# Mutations at a nanobody interface with a DUF4911 protein

A phenylalanine, set beside a proline in a loop, marks one side of the site on the target, a DUF4911 domain-containing protein from Thermotogota. The rest of the site consists mainly of a strand and two helices, one largely nonpolar and the other acidic.

Target sequence: MSAVDRIVEFFNPVKLYFLTSGPFGENTYVVIIPKQENVAERIRVLSEEINEDISIVVLTQEEFSDFENTLERMGEKII

Starting nanobody: QVQLVESGGGLVQAGDSLRLSCAASGRTSSLFAMAWFRQAPGKEREFVAAIFLGGGPTYYADSVRGRFTISKDNAKNTVNLRMNSLKSEDTAIYYCAAKDRKFIYSLSNEDLYDYWGQGTQVTVSS

Predicted starting complex, target first:
């Protein structure tokens, strides 16, 4: 099961970006969700299941507005 | 493993500007994000601003948006907070915080951050 499949299962994101390198660091998924509910717990569980050397950044829609231009310019939009 | 040292605090007049710096030392290559928080007397510590160290995307609390600027000095492992148009409400101890890599959530939640400085006092007189 891929990292993308796990992220989608755990967060059901409204948007998902991947960056191989850039402002968020190397090999980073940026996951956009409507609101923060049990995110810390879900991240803890997900981190135990992913063996890859990747980073995951979870943002709410509110937080996303500050990063939208950067993500649209530099990110690979997966969702 | 990581030490954070704030500097630049002081006494200023309302309307003035001030620049805080946070120097990170130790095992800093794994740091992913840094932030400023502040605590006024009798209040809970509150989020001010955060920056991702990879390329510098930034996020601000509404109360400081447009007045404060967080930035990274690539050459010195230093994060700065430039504070313009200071108000008496900005009086607080300002703390630098840093997150070790991998999994980031809720930039404004102090529980995210692994490392903290000792704080620097900013006092804004009327």
């Amino acid at each position: 099961m891929s990292a993308v499949d796990r992220i989608v299962e755990f967060f059901n994101p409204v948007k998902l970006y991947f960056l191989t390198s850039g402002p968020f660091g190397e090999n980073t998924y940026v996951v956009i969700i409507p609101k923060q509910e049990n995110v810390a717990e879900r991240i803890r569980v997900l981190s135990e299941e992913i063996n890859e050397d990747i980073s995951i950044v979870v943002l709410t829609q509110e937080e996303f507005s500050d990063f939208e231009n950067t993500l649209e310019r530099m990110g690979e939009k997966i969702i | 493993q990581v030490q954070l040292v704030e500097s630049g605090g002081g006494l200023v007049q309302a309307g003035d500007s001030l620049r805080l710096s946070c120097a990170a030392s130790g095992r800093t290559s794994s740091l992913f994000a840094m932030a400023w928080f502040r605590q006024a007397p009798g209040k809970e510590r509150e989020f001010v601003a955060a920056i991702f160290l990879g390329g510098g995307p930034t996020y601000y609390a509404d109360s400081v948006r447009g007045r404060f600027t967080i930035s990274k000095d690539n050459a010195k492992n230093t994060v700065n907070l430039r504070m313009n148009s200071l108000k008496s409400e900005d009086t607080a101890i300002y703390y630098c915080a840093a997150k070790d890599r991998k999994f980031i959530y809720s930039l404004s939640n102090e529980d995210l951050y692994d490392y903290w400085g000792q704080g620097t006092q900013v006092t804004v007189s009327s």

All structures and mutation effects here are computed by a predictive model, not measured. Numbering is sequential along each chain and follows no antibody scheme.

In the starting design, the binder's CDR2 covers target Pro23, Phe24 and Phe67. Its CDR3 forms backbone hydrogen bonds with the target strand at Ile56 and Val58 and reaches the helix around Ile43.

## 1. Gly55 to Lys, Tyr59 to Phe, Lys102 to Tyr

This variant is predicted to destabilize the complex severely relative to the starting design. Binder Gly55 and Lys102 originally make backbone hydrogen bonds to target Pro23 and Ile56, while Tyr59 lies along the acidic helix. The variant cannot be placed reliably, so the cause is unresolved.

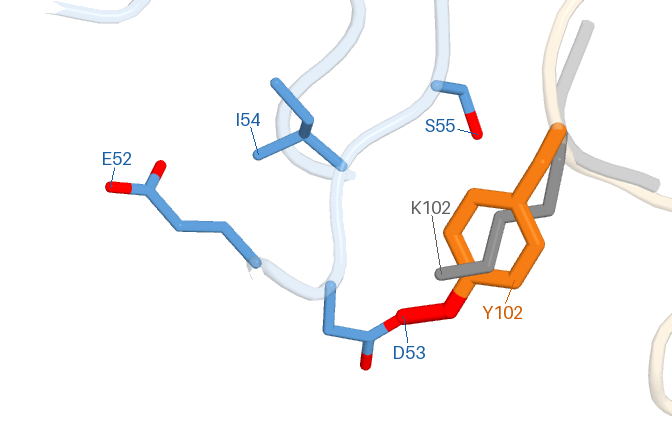
Lys102 to Tyr, with the old side chain gray, the new one orange and target Glu52, Asp53, Ile54 and Ser55 blue. These views use one predicted model apiece and draw its polar contacts as dashes; the text follows the consensus of the predictions, so the two can differ.

## 2. Gly54 to Met, Tyr105 to Leu

The pair is expected to enhance affinity and becomes the running best. Binder Met54 trades a backbone hydrogen bond to target Pro23 for packing against that residue. Leu105 gives up tyrosine's contacts with target Val39, Ala40 and Ile43 but pairs with the Val58 backbone, and binder Ser108 gains a hydrogen bond to target Glu63. Either mutation could account for the gain.

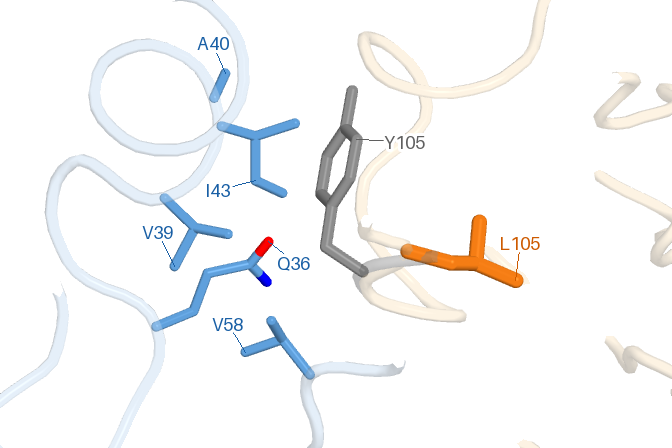
Tyr105 to Leu beside target Val39, Ala40, Ile43 and Val58.

## 3. Pro57 to Leu, Asn109 to Glu

Predicted affinity is essentially unchanged, and the variant is not kept. Binder Leu57 meets target Pro23, Phe24 and Phe67 as proline does, and position 109 remains peripheral, consistent with a neutral exchange.

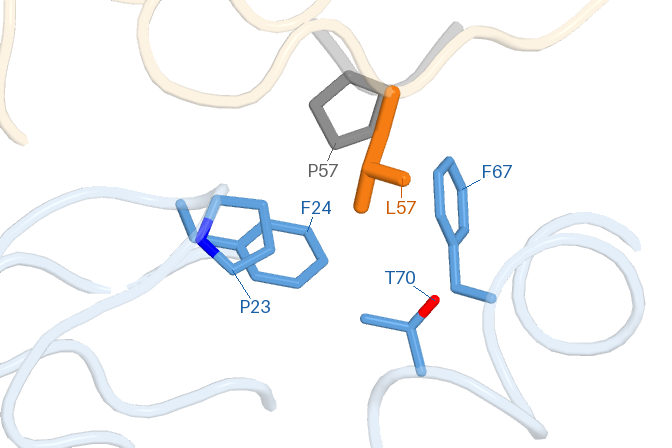
Pro57 to Leu beside target Pro23, Phe24 and Phe67.

## 4. Tyr59 to Met, Phe103 to Asp

By the model, this variant is less likely to bind than the running best. Binder Phe103 occupies a mostly nonpolar patch formed by target Leu46, Ser47, Ile50 and Ile56, whereas aspartate, which is costly to bury, only grazes Ile56. Binder Met59 also loses tyrosine's contact with target Asp66, and both losses may contribute.

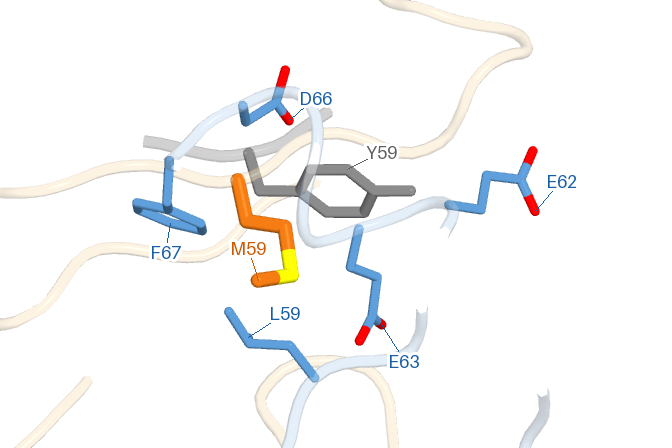
Tyr59 to Met near target Glu63, Asp66 and Phe67.

## 5. Phe52 to Asn, Arg101 to His

A large reduction in affinity is expected. In the running best, binder Phe52 sits among target Phe24, Val57 and Phe67, and Arg101 forms a salt bridge with target Glu52. No dependable arrangement emerges, but a small amide and a mostly neutral histidine are probably poor substitutes.

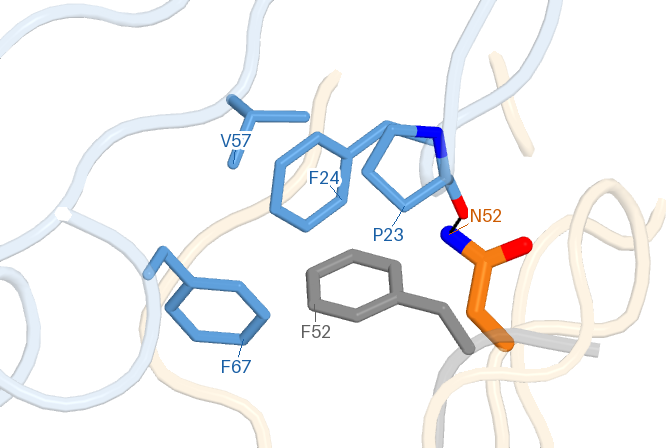
Phe52 to Asn among target Phe24, Val57 and Phe67.

## 6. Phe32 to Ile, Phe52 to Trp, Tyr59 to Leu

Together these mutations are predicted to destabilize the complex strongly. They replace binder rings that collectively cover target Phe24, Val57 and the acidic helix. Tryptophan may be too bulky at position 52, although the modelled complex is too uncertain to show this.

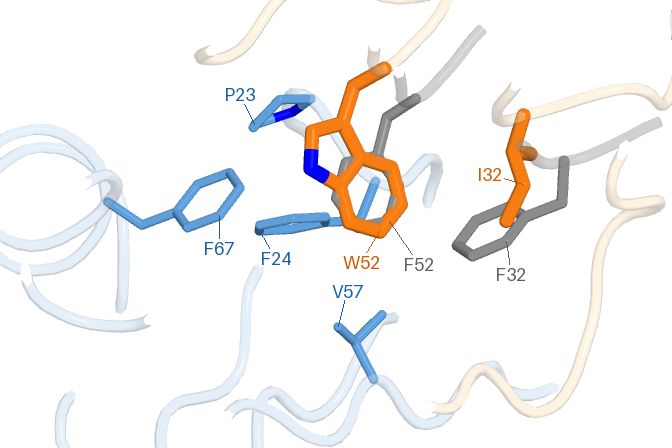
Phe52 to Trp and Phe32 to Ile near target Phe24, Val57 and Phe67.

## 7. Phe32 to Leu, Gly55 to Asp

This variant is expected to reduce affinity. Binder positions 32 and 52 both lose contact with target Val57. Asp55 touches target Pro23 but lacks glycine's backbone hydrogen bond to it, perhaps because the loop needs a conformation that glycine adopts more easily.

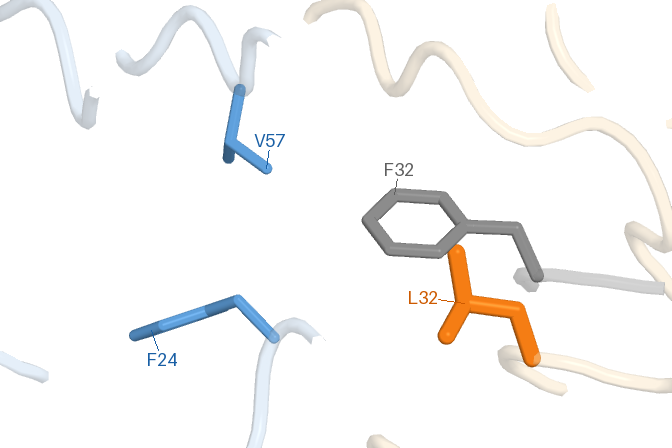
Phe32 to Leu beside target Phe24 and Val57.

## 8. Phe52 to Ser, Leu112 to Ala

Binding becomes much less likely, by the model. Both mutations remove nonpolar bulk from the binder: Phe52 from the cluster around target Phe24, and Leu112 from beside target Ala40 and Ile43. Lost packing is a plausible cause, though no reliable structure is available.

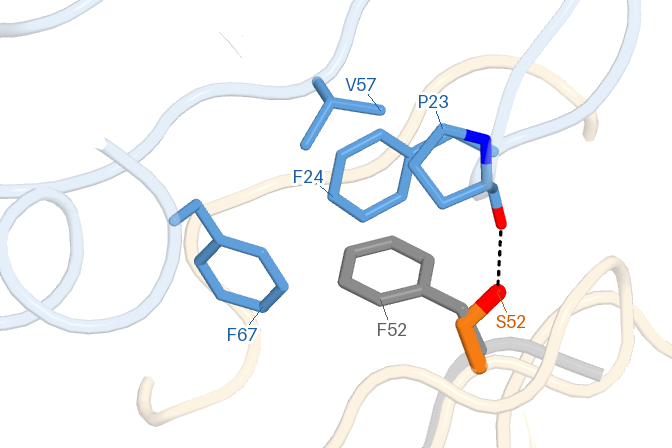
Phe52 to Ser among target Phe24, Val57 and Phe67.

## 9. Phe103 to Ala, Ile104 to Phe, Asn109 to Phe

Severe destabilization of the complex is predicted. In the running best, binder Phe103 and Ile104 share the surface between target Ile56 and the nonpolar helix, while Asn109 is marginal. The variant's placement is uncertain, and its new rings apparently fail to make up for the side chains removed.

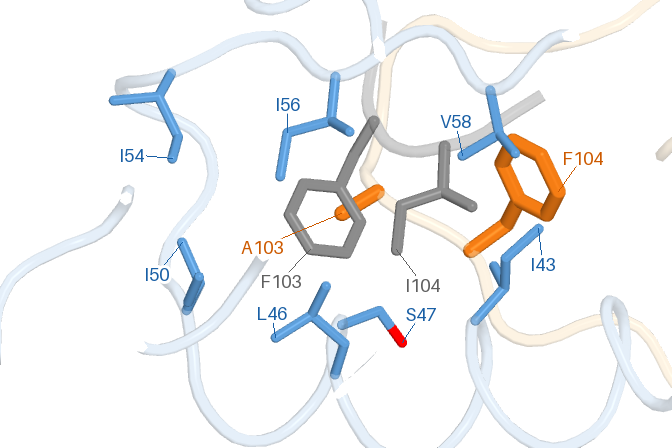
Ile104 to Phe and Phe103 to Ala, overlaid on the earlier pose, near target Ile43, Leu46 and Ile56.

## 10. Gly55 to Pro, Ser106 to Asn

The pair is expected to reduce affinity sharply. Proline restricts the backbone and has no amide hydrogen, so it could disrupt the turn where binder Gly55 bonds to target Pro23. Binder Ser106 only brushes the target, and without a credible pose its share is unknown.

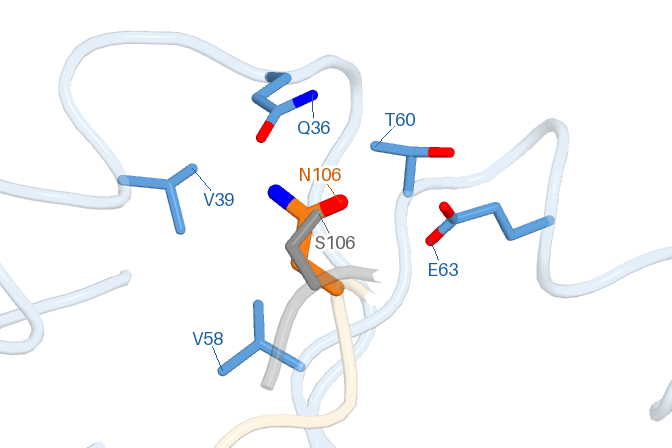
Ser106 to Asn, overlaid on the earlier pose, near target Gln36, Val58 and Glu63.

## 11. Phe32 to Gly, Pro57 to Leu

This variant is predicted to stabilize the complex, and both mutations are carried forward. Binder Gly32 gives up the contact with target Val57, which binder Ile104 now makes, and Lys102 gains a hydrogen bond to the backbone of target Glu52. Leu57 keeps proline's partners. Its presence in neutral variant 3 hints that removing Phe32 lets CDR3 settle differently, but neither mutation is tested alone.

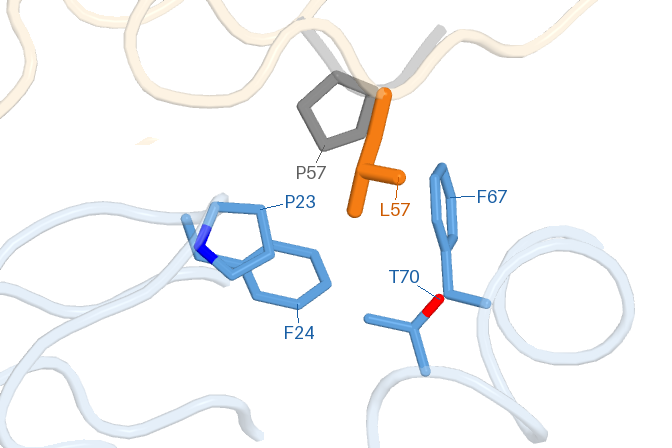
Pro57 to Leu with target Pro23, Phe24, Phe67 and Thr70.

## 12. Leu57 to Asn, Ser108 to Thr

The model rates this variant less likely to bind than the new running best. Binder Asn57 gains a hydrogen bond to target Thr70 but loses Phe24. Thr108 still bonds to target Glu63, though no longer through its backbone, and binder Lys102 unpairs from target Ile56. The added polar contact seems insufficient compensation.

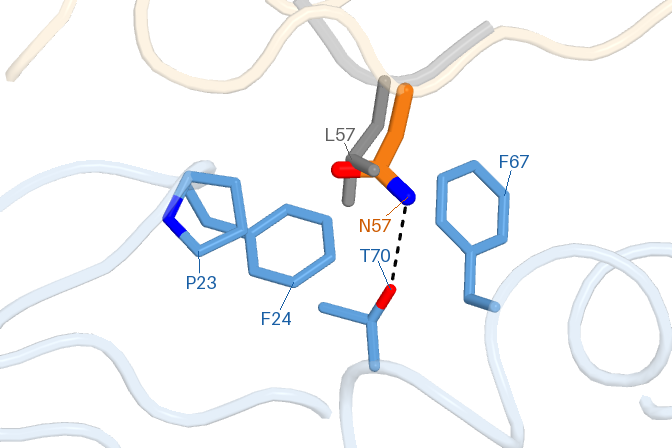
Leu57 to Asn near target Phe24, Phe67 and Thr70.

## 13. Tyr59 to Phe, Lys102 to Arg

These mutations are expected to reduce affinity. Binder Phe59 retains tyrosine's contacts, but Arg102 loses lysine's hydrogen bonds to target Glu52 and Ile56. This points tentatively to position 102, where conserving charge does not conserve the interactions.

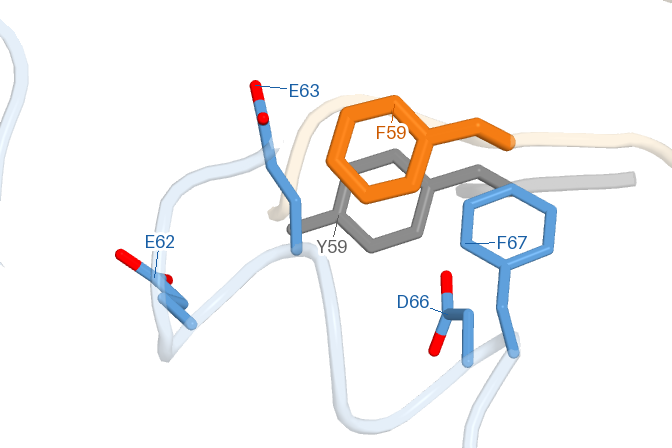
Tyr59 to Phe near target Glu63, Asp66 and Phe67.

## 14. Phe52 to Tyr, Leu57 to Ser

The complex is predicted to be greatly destabilized. Binder Tyr52 no longer reaches target Phe67, and Ser57 loses target Phe24 while bonding to the Pro23 backbone. Binder Met54 and Gly55 both release Pro23. Hydroxyl groups appear ill suited to this nonpolar cluster.

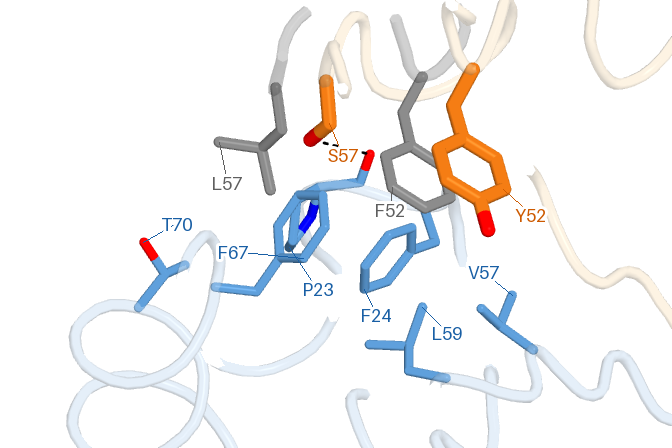
Phe52 to Tyr and Leu57 to Ser near target Pro23, Phe24 and Phe67.

## 15. Lys102 to Trp, Leu105 to Lys

By the model, the variant is far less likely to bind. Tryptophan removes the binder amine that can bond to target Glu52, and Lys105 puts a charge where leucine rests against target Val39 and Ile43. Either could be responsible, as the model finds no trustworthy binding mode.

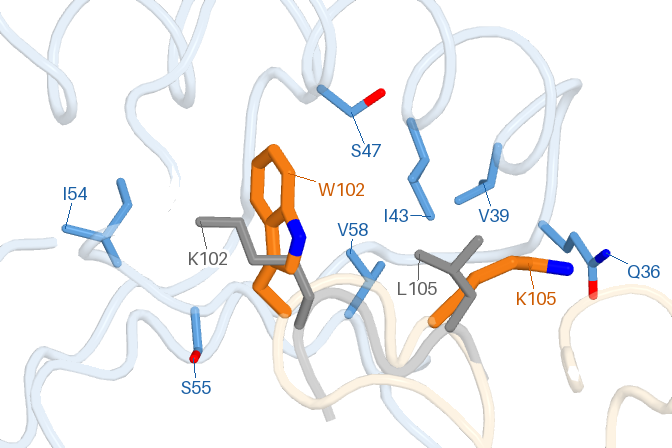
Lys102 to Trp and Leu105 to Lys near target Val39, Ile43, Ile54 and Ser55.

## 16. Phe52 to Trp, Phe103 to Ala

Affinity is expected to fall steeply. Binder Trp52 keeps target Phe24 and Val57 but loses Phe67, as tyrosine does. Ala103 only skims the surface that phenylalanine covers at target Ile43, Ser47 and Ile56, so packing probably suffers on both sides of the strand.

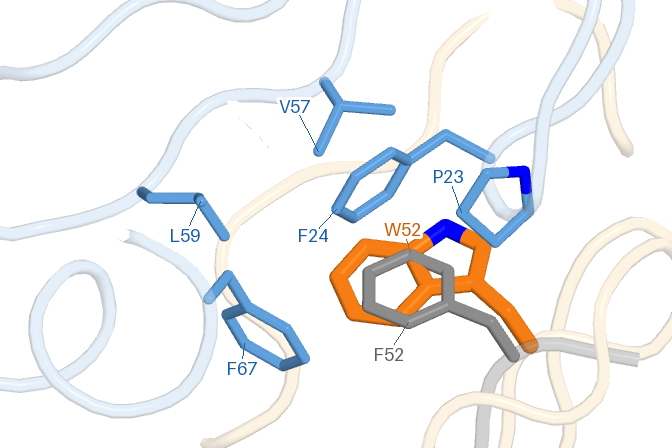
Phe52 to Trp among target Phe24, Val57 and Phe67.

## 17. Thr58 to Ser, Leu105 to Gln, Ser106 to Asp

This combination is predicted to destabilize the complex strongly. In the running best, binder Ser106 hydrogen bonds to target Val58 and Glu63. Aspartate loses those bonds and sits close to Glu63, where repulsion may outweigh its new bond to target Gln36. Binder Gln105 sets a polar group against nonpolar residues, while position 58 stays marginal.

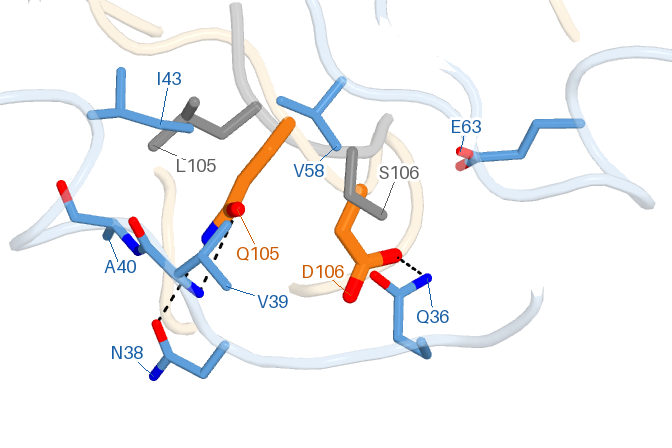
Leu105 to Gln and Ser106 to Asp near target Gln36, Ile43, Val58 and Glu63.

## 18. Tyr59 to Phe, Ser106 to Asp

The model makes binding much less likely for this pair. Binder Asp106 again trades bonds to target Val58 and Glu63 for one to Gln36, and Phe59 loses target Glu63 and Asp66. Because Phe59 accompanies a smaller decline in variant 13, aspartate is the likelier cause.

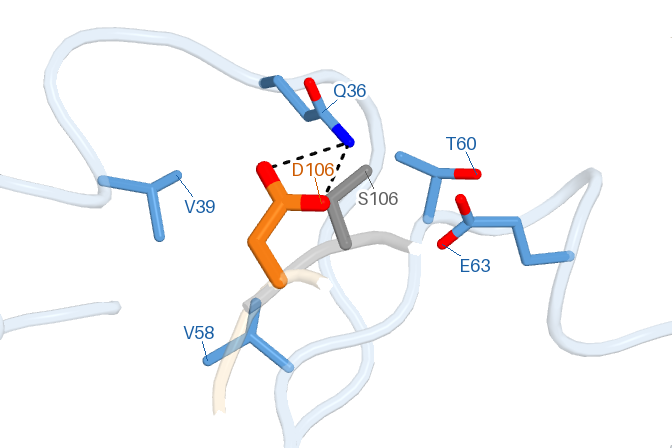
Ser106 to Asp near target Gln36, Val58 and Glu63.

## 19. Phe103 to Leu, Ile104 to Trp, Asn109 to Glu

These mutations are expected to enhance affinity greatly, and all are kept. CDR3 shifts its pairing along the target strand, with binder Leu105 now bonding to the backbone of Ile56 and Val58. Leu103 faces target Phe24 and Val57, on the opposite side from the former phenylalanine.

Binder Trp104 fills the groove lined by target Ile43, Leu46, Ser47, Ile50, Ile54 and Ile56, and hydrogen bonds to the Ile54 backbone. Glu109 keeps a bond to target Gln36 and adds packing there and at Ala40. The indole's broad surface and NH donor plausibly drive the gain, but the mutations are not separated.

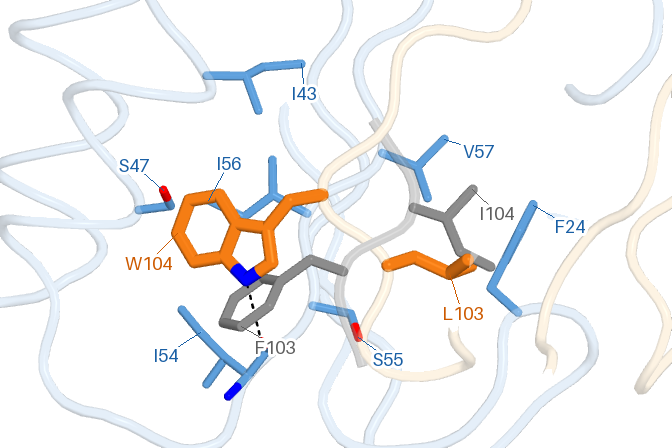
Ile104 to Trp and Phe103 to Leu, with the old binder overlaid on the new pose, near target Phe24, Ile43, Ile54 and Val57.

## The resulting design

Variant 19 is the best overall and is predicted to form a far more stable complex than the starting nanobody. It carries Phe32 to Gly, Gly54 to Met, Pro57 to Leu, Phe103 to Leu, Ile104 to Trp, Tyr105 to Leu and Asn109 to Glu.

Final sequence: QVQLVESGGGLVQAGDSLRLSCAASGRTSSLGAMAWFRQAPGKEREFVAAIFLMGGLTYYADSVRGRFTISKDNAKNTVNLRMNSLKSEDTAIYYCAAKDRKLWLSLSEEDLYDYWGQGTQVTVSS

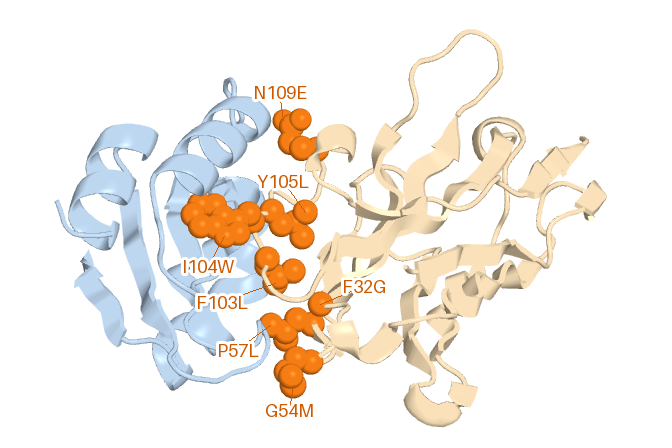
The whole final complex, with the target pale blue, the binder pale orange and the mutated side chains as orange spheres.

## What the target wants from a binder

The predictions favor a CDR3 whose backbone pairs with target Ile56 and Val58 while nonpolar side chains cover both sides of that strand. The best combination is binder Leu103, Trp104 and Leu105, supported by Leu112 against the nonpolar helix and by Ser106 and Glu109 bonding to target Gln36.

Around target Pro23, Phe24 and Phe67, they favor phenylalanine at binder position 52, nonpolar residues at 54 and 57, and glycine at 55. Binder Tyr59 lies along the acidic helix, where Arg65 forms a salt bridge with target Asp66.

Since the mutations come in groups, what to avoid is inferred. The predictions disfavor replacing binder Phe52, Gly55, Tyr59 or Lys102, and they disfavor polar side chains at 57 or 105, alanine or aspartate at 103, and aspartate at 106 beside target Glu63.